Editing a nanobody against a DUF6634 family protein

The target was a DUF6634 family protein from Phyllobacteriaceae, possibly a single domain of it. Its binding site combined a largely hydrophobic patch of strands, a neighbouring helix and several loops rich in polar side chains. All structures and binding outcomes described here were computed, not measured.

Target sequence: GSLPEELAGVEPPILDRWAPAFGNNVFLVGLSTGHPKLIGENRLISTSELMLVSEDQTWARTLSRWYRLGREVSRTELDG

Starting nanobody: QVQLQESGGGLVQAGGSLRLSCAASGRTDSLFEMGWFRQAPGKEREFVTAILRINGLRNYADSVKGRFTISRDNAKNTAYLQMNSLKPEDTAVYYCAGRPDISADDVAYDYYWGQGTQVTVSS

Predicted complex (target, then binder):
Amino acid sequence: GSLPEELAGVEPPILDRWAPAFGNNVFLVGLSTGHPKLIGENRLISTSELMLVSEDQTWARTLSRWYRLGREVSRTELDG
Amino acid sequence: QVQLQESGGGLVQAGGSLRLSCAASGRTDSLFEMGWFRQAPGKEREFVTAILRINGLRNYADSVKGRFTISRDNAKNTAYLQMNSLKPEDTAVYYCAGRPDISADDVAYDYYWGQGTQVTVSS
Repeated sequence: GSLPEELAGVEPPILDRWAPAFGNNVFLVGLSTGHPKLIGENRLISTSELMLVSEDQTWARTLSRWYRLGREVSRTELDG
Repeated sequence: QVQLQESGGGLVQAGGSLRLSCAASGRTDSLFEMGWFRQAPGKEREFVTAILRINGLRNYADSVKGRFTISRDNAKNTAYLQMNSLKPEDTAVYYCAGRPDISADDVAYDYYWGQGTQVTVSS
């Protein structure tokens, strides 16, 4: 089914201020809200391997789960 | 397998500044995140700030945004917390925390914890 139908009745976590990251595989990092394994809002996470990102960057699928994507982090937020 | 050592705490007047350091040793190449939590007397330990090793993405508790700045030196495996415009309610033991490179999708993760450093802000 379509992404919305697959999500019916279960809200995927939100990953905000996200970015791709590169190790042995490609994964996402970002601020998670609603993650089933990490209680709290805006918690820093890394995901399992990234499998699919929608063209408009509103949804992603990792090996483990779907995420609703917020905005991609800006470069100025990463400069320290 | 990772040891964390805080330094830089102390007594300061309201409006003042302090800089905390947290040096990591041991298997530091496995660290993904470093940050600080704090615990005031009679209260639960609360999140203050954290920074990712890989790209510098940061998060701050609302109560410290604009006043505290976290930074890192990956070569020294050290994180720094610059605390400005300190208030009496910032008084707490500040604990450095580190998290290994384990995907949150796979397992719930625990932090490595430092011993804590006291910060006291007098009015």

Residues were numbered sequentially along each chain, not by an antibody scheme. At the start, the nanobody's CDR1 and CDR2 covered the target's strand residues Val29, Leu31, Leu44 and Ile45 and reached Leu78 in the helix. CDR3 met the loops around the target's Lys37 and Ser48. Each variant was made from the working design, the best so far, and compared with it.

The first variant, I54T with Y109L, was a poorer predicted binder. Ile54 in CDR2 had brushed the target's Ala21, Phe22 and Phe27, while Tyr109 in CDR3 had no lasting contact. The variant could not be placed reliably on the target. Threonine may have been too polar for those hydrophobic neighbours, though the edits were not separated.

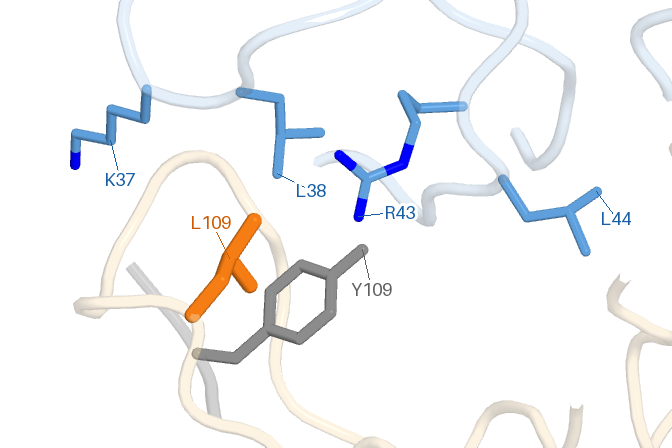
Y109L near the target's Lys37, Leu38, Arg43 and Leu44, with the old side chain gray, the new one orange and target residues blue. Throughout, dashed lines are the polar contacts of just the one model drawn; the text follows the consensus of the predictions, so the two can differ.

With V107Y and D110Y, both in CDR3, predicted binding was about the same. Tyrosine at 107 only grazed the target's Lys37, as valine had, and neither residue at 110 engaged the target. The added rings found nothing to grip, and the starting design was kept.

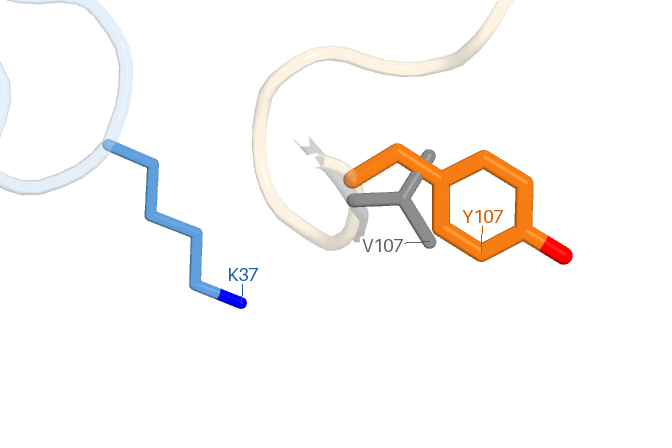
V107Y beside the target's Lys37.

Combining F32L and D105Q gave a much poorer predicted binder, with no dependable bound structure. Phe32 in CDR1 had rested against the target's Val29, Ile45 and Ser46. Asp105 in CDR3 had hydrogen-bonded to the target's His35, Ser48, Thr62 and Tyr67 and formed a salt bridge with Arg65. Glutamine is longer and uncharged, and leucine lacks the broad ring, so either edit could have been costly.

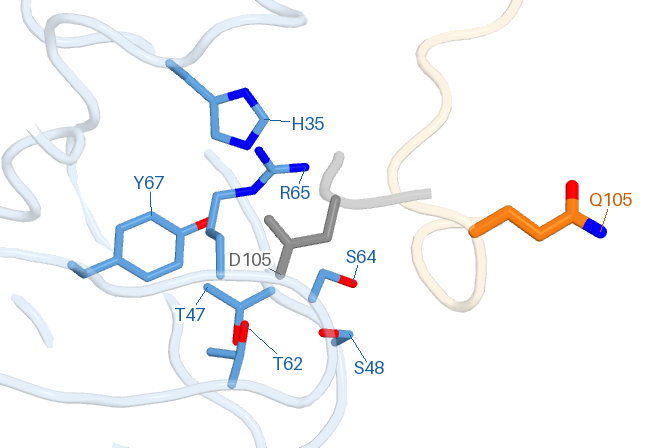
D105Q laid onto the earlier pose, among the target's His35, Ser48, Thr62, Arg65 and Tyr67.

The CDR2 pair I51Y and N55M also made a much poorer predicted binder. Ile51 had only skimmed the target's Leu44, and Asn55 had lain against Leu78. The variant's position on the target was uncertain, but a bulky tyrosine or the loss of asparagine might have disturbed the loop.

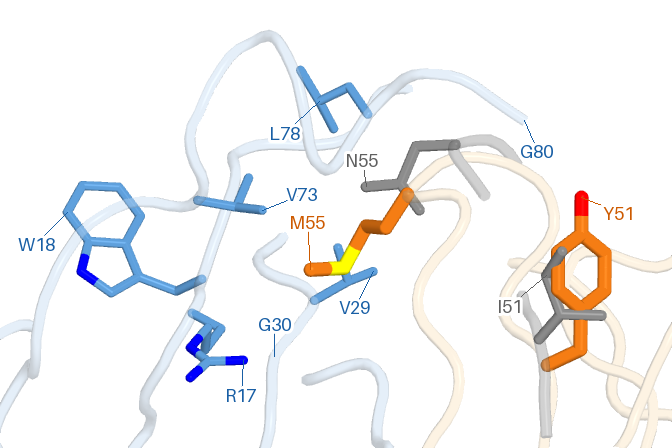
N55M and I51Y, with the target's Arg17, Trp18, Val29 and Leu78.

L52F together with N55I produced a much poorer predicted binder that could not be placed with confidence. The nanobody's Leu52 had sat against the target's Val29 and Leu44, with Asn55 nearby on Leu78. Hydrophobic replacements might seem suited to such partners, but a ring and a branched side chain may have crowded the space.

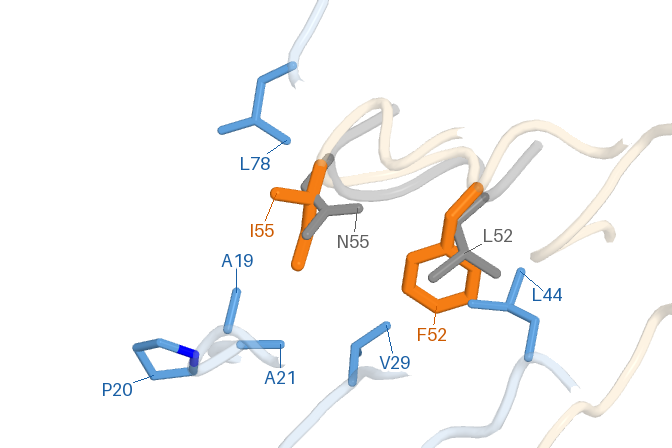
N55I and L52F near the target's Ala21, Val29, Leu44 and Leu78.

The variant carrying R58L and N59V was a much poorer predicted binder, again without a trustworthy complex. In CDR2, Arg58 had bonded through its backbone to the target's Arg17, while Asn59 had contacted Leu31 and hydrogen-bonded to the backbone of Asn42. Valine has no side-chain group for that bond, which may explain part of the loss.

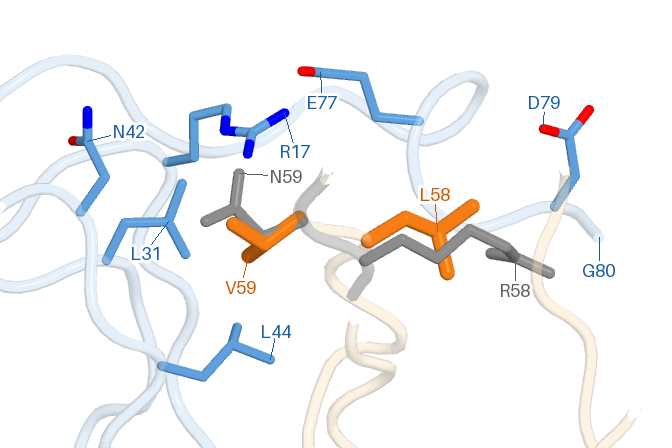
N59V and R58L laid onto the earlier pose, near the target's Arg17, Leu31 and Asn42.

F32N and I54H yielded a much poorer predicted binder with no settled binding mode. Phe32 had covered the target's Val29 and Ile45, and Ile54 had lain at the edge of Phe27. Both edits put polar groups against hydrophobic surface, where shedding water would probably bring little return.

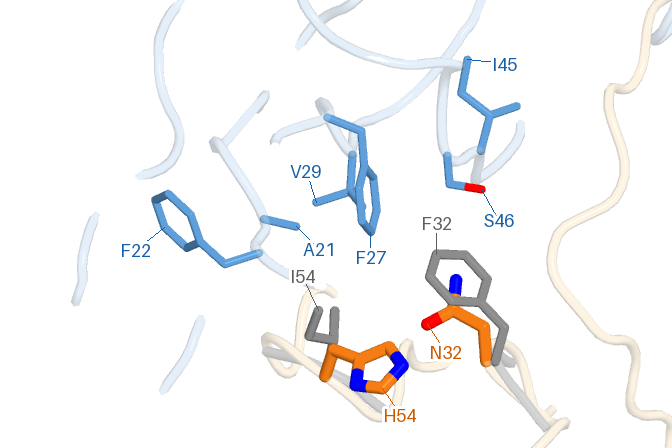
F32N and I54H laid onto the earlier pose, with the target's Phe22, Phe27, Val29 and Ile45.

Pairing L52S with S103D gave a better predicted binder. The small Ser52 touched the target's Val29 and Leu44 only lightly, while the nanobody's Ile54 settled onto Phe27 and Val29. In CDR3, Ser103 had bonded to the backbone of the target's Thr47 and Ser48; Asp103 lay against Thr47 and bonded to both backbone and side chain of Ser48. The nanobody's Asp101 gained a hydrogen bond to the target's Ser46, although Ala104 lost its backbone bond there and Asp105 drew back from Thr47 and Ser48. Serine may have let CDR2 reseat, and a carboxylate is a good acceptor for this polar loop, but neither edit was isolated. Both entered the working design.

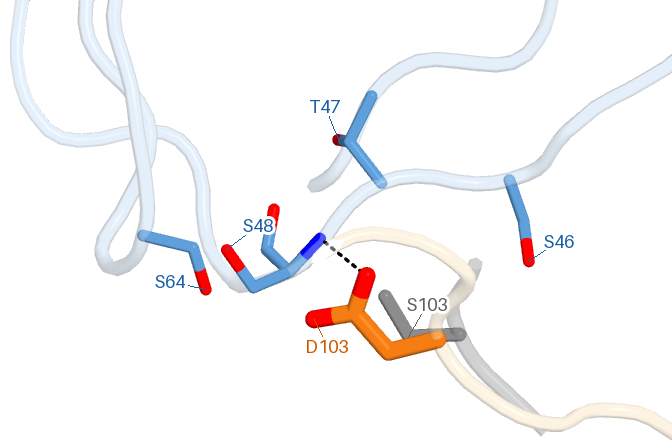
S103D beside the target's Ser46, Thr47, Ser48 and Ser64.

G56R with A104S was neither a better nor a poorer predicted binder, and was not kept. Gly56 in CDR2 had skimmed the target's Glu77, Leu78 and Asp79, but arginine only brushed Leu78 and paired with neither acid. Position 104 in CDR3 traded a faint contact with the target's Lys37 for one with Ser64. The nanobody's Arg72 lost a salt bridge to the target's Asp79 without evident cost.

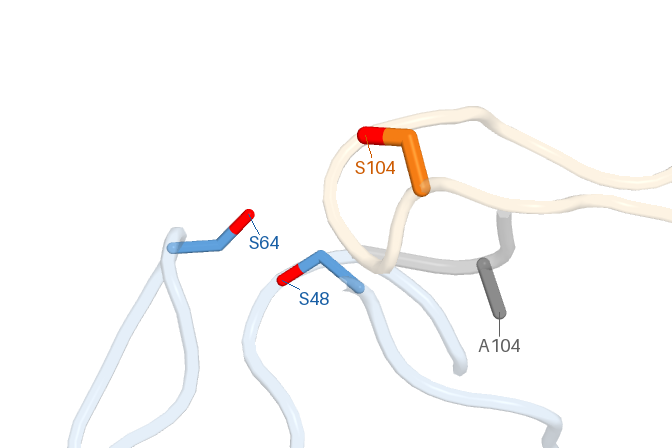
A104S near the target's Ser48 and Ser64, with the old binder laid onto the new pose.

A much poorer predicted binder came from S52G and N55G. Ser52 had lightly met the target's Val29 and Leu44, and Asn55 now lay against both Val29 and Leu78. No reliable complex emerged. The glycines removed these side chains and may have left CDR2 too flexible.

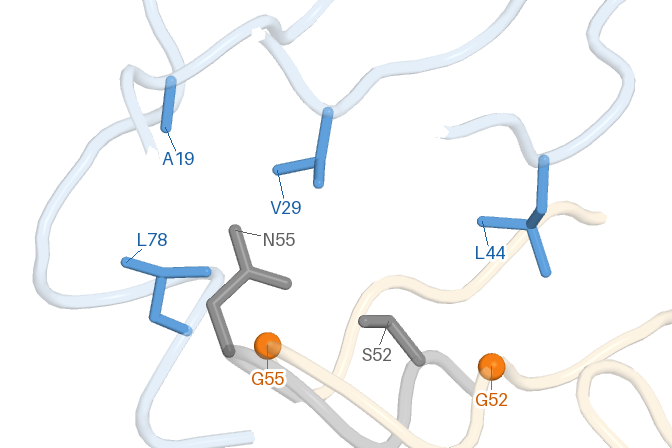
N55G and S52G near the target's Ala19, Val29, Leu44 and Leu78.

E33D and I102K made a better predicted binder. The shorter Asp33 in CDR1 stayed against the target's Leu44, and Lys102 in CDR3, like the isoleucine before it, had no persistent target contact. The nanobody's Leu57 gained contact with the target's Arg17, while Phe32 moved off Val29, Leu44 and Ile45. These contacts did not clearly explain the gain, though lysine may suit an exposed position better than isoleucine. Both edits joined the working design.

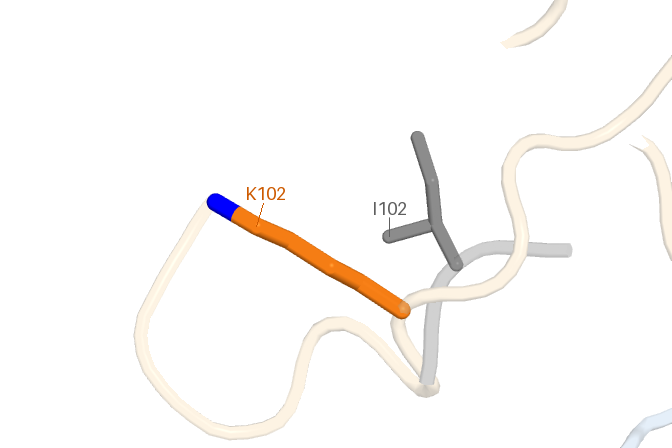
I102K, with no target residue close enough to be drawn.

With N55V and V107T, the nanobody was a much poorer predicted binder. Val55 kept the target's Val29 but exchanged Leu78 for Ala21. The nanobody's Ile54 also lost the target's Val29, and Leu57 lost Arg17. Thr107 grazed the target's Lys37 just as valine had, so a shift in CDR2 was the likelier cause.

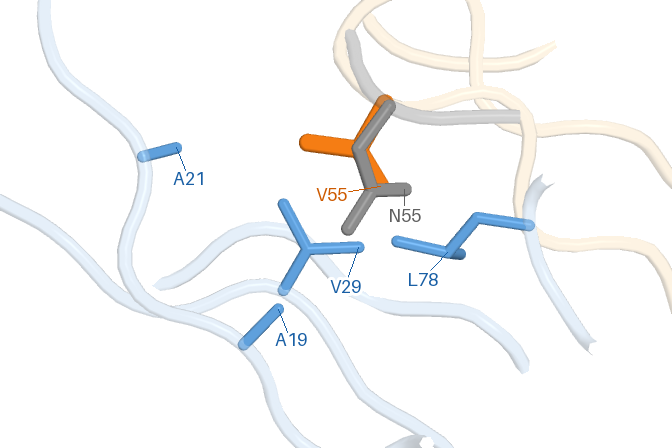
N55V among the target's Ala19, Ala21, Val29 and Leu78.

N59Q plus D106E left predicted binding essentially unchanged. Where Asn59 had met the target's Leu31 and the Asn42 backbone, the longer Gln59 lay against Arg43 and bonded to the Leu44 backbone. The nanobody's Arg58 gained a bond to the backbone of the target's Asp79, while Glu106 in CDR3 gave up a faint contact with Lys37. One backbone bond at 59 apparently substituted for another. Neither edit was carried forward.

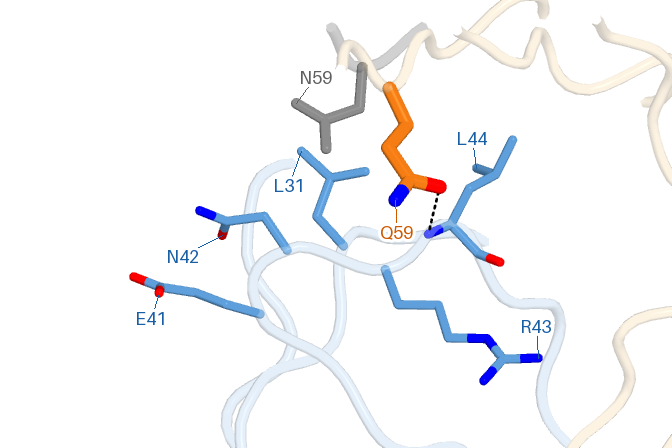
N59Q near the target's Leu31, Asn42, Arg43 and Leu44.

When N55L accompanied D106E, the result was a much poorer predicted binder. Leu55 kept the target's Leu78 but lost Val29, and Glu106 bonded through its backbone to Lys37. The nanobody's Phe32 returned to the target's Val29, Leu44 and Ile45, but Leu57 left Arg17 and Asp103 left Thr47. Since D106E had been tolerated in the previous variant, N55L was probably responsible. Leucine is close to asparagine in size, suggesting that the amide or its backbone preferences mattered.

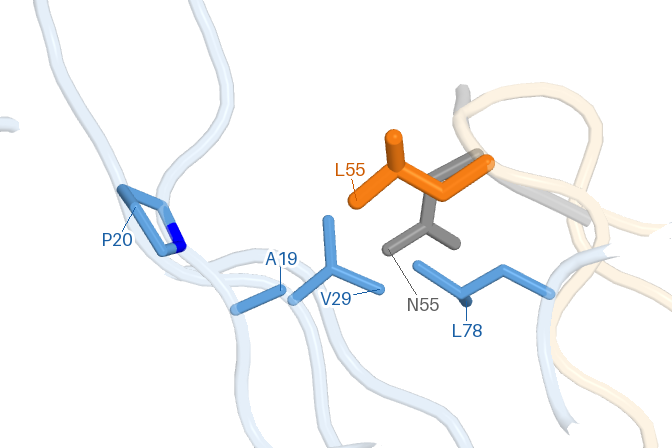
N55L near the target's Ala19, Pro20, Val29 and Leu78.

The CDR2 edits G56T and L57H gave a much poorer predicted binder whose placement was unresolved. Gly56 had passed close to the target's Glu77 and Leu78, and Leu57 had nestled among Arg17, Val29, Gly30, Leu31, Leu44 and Leu78. A flat, polar histidine probably fitted this mostly hydrophobic hollow badly. Glycine had been replaceable by arginine, although branched threonine could still have strained the loop.

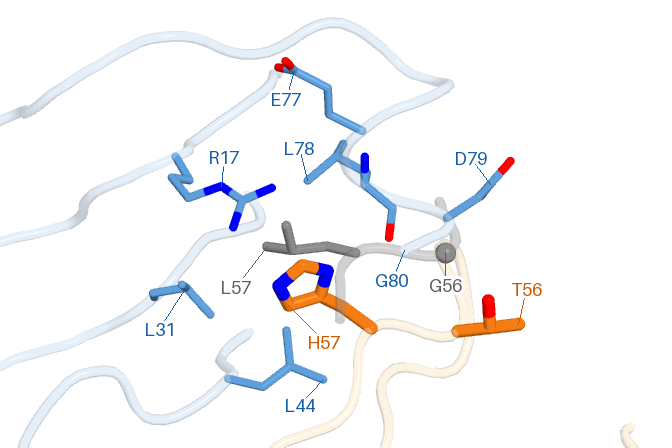
L57H and G56T, with the target's Arg17, Leu31, Leu44, Glu77 and Leu78.

R99Y with Y111N, both in CDR3, was a poorer predicted binder. Arg99 had brushed the target's Leu38 and Leu44, and Tyr111 had hydrogen-bonded to Arg43. Neither replacement held a contact, and the nanobody's Leu57 lost the target's Arg17. Asparagine was probably too short to reach where the tyrosine had.

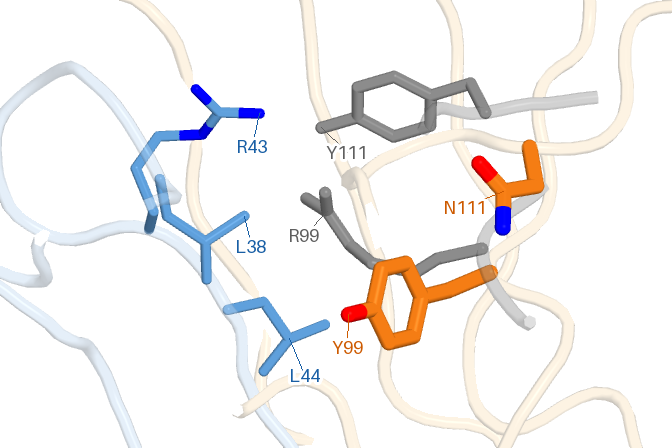
R99Y and Y111N near the target's Leu38, Arg43 and Leu44.

Introducing D33W and R99I produced a much poorer predicted binder, with no credible bound arrangement. Asp33 had lain against the target's Leu44, with Arg99 at the fringe of Leu38 and Leu44. Tryptophan may have been too large for the space, although the loss of arginine could also have contributed.

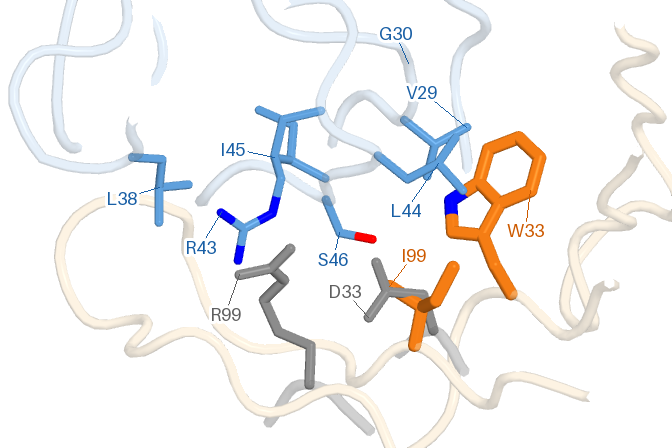
D33W and R99I, with the target's Val29, Leu38, Arg43 and Leu44.

The best design overall carried E33D, L52S, I102K and S103D. It was a much better predicted binder than the starting nanobody, and its interface was modelled with confidence.

Final nanobody: QVQLQESGGGLVQAGGSLRLSCAASGRTDSLFDMGWFRQAPGKEREFVTAISRINGLRNYADSVKGRFTISRDNAKNTAYLQMNSLKPEDTAVYYCAGRPDKDADDVAYDYYWGQGTQVTVSS

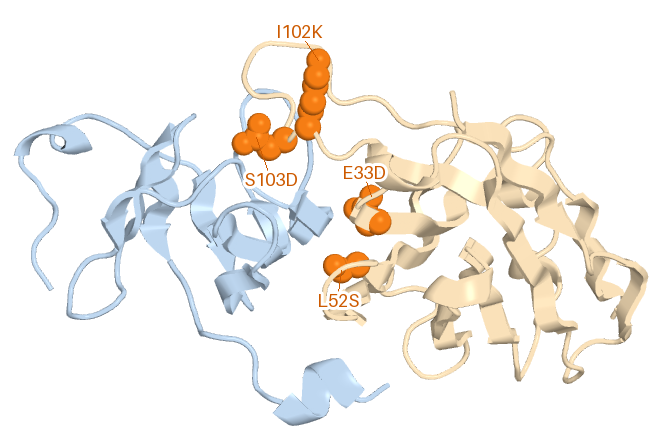
The whole final complex, with the target pale blue, the nanobody pale orange and side chains that differ from the start as orange spheres.

Against this target, the predictions favored a closely fitted CDR2 on the hydrophobic patch. The nanobody's Leu57 filled the hollow between the target's Val29, Leu31, Leu44 and Leu78, while its Ile54 and Phe32 supplied hydrophobic cover for the target's Phe27. Asparagine was preferred at nanobody position 55, where every variant with a hydrophobic residue or glycine fared much worse. An amide at 59 could bond to the target's backbone, and the short Asp33 and Ser52 suited the space over the target's Leu44.

In CDR3, the predictions favored Asp103 beside the target's Ile45 and Thr47, Tyr109 against Leu38, Tyr111 reaching Arg43, and lysine at the non-contacting position 102. The nanobody's Asp105 seemed prudent to keep, though its early polar network was not among the final contacts. Changes at 56, 104, 106, 107 and 110 could be tolerated but brought no gain. Because edits always came in pairs, these single-position preferences remain inferences. The predictions argued against bulky residues at 33 and 52, polar replacements at 32, 54 and 57, and making CDR2 more hydrophobic simply because the surface opposite it was hydrophobic.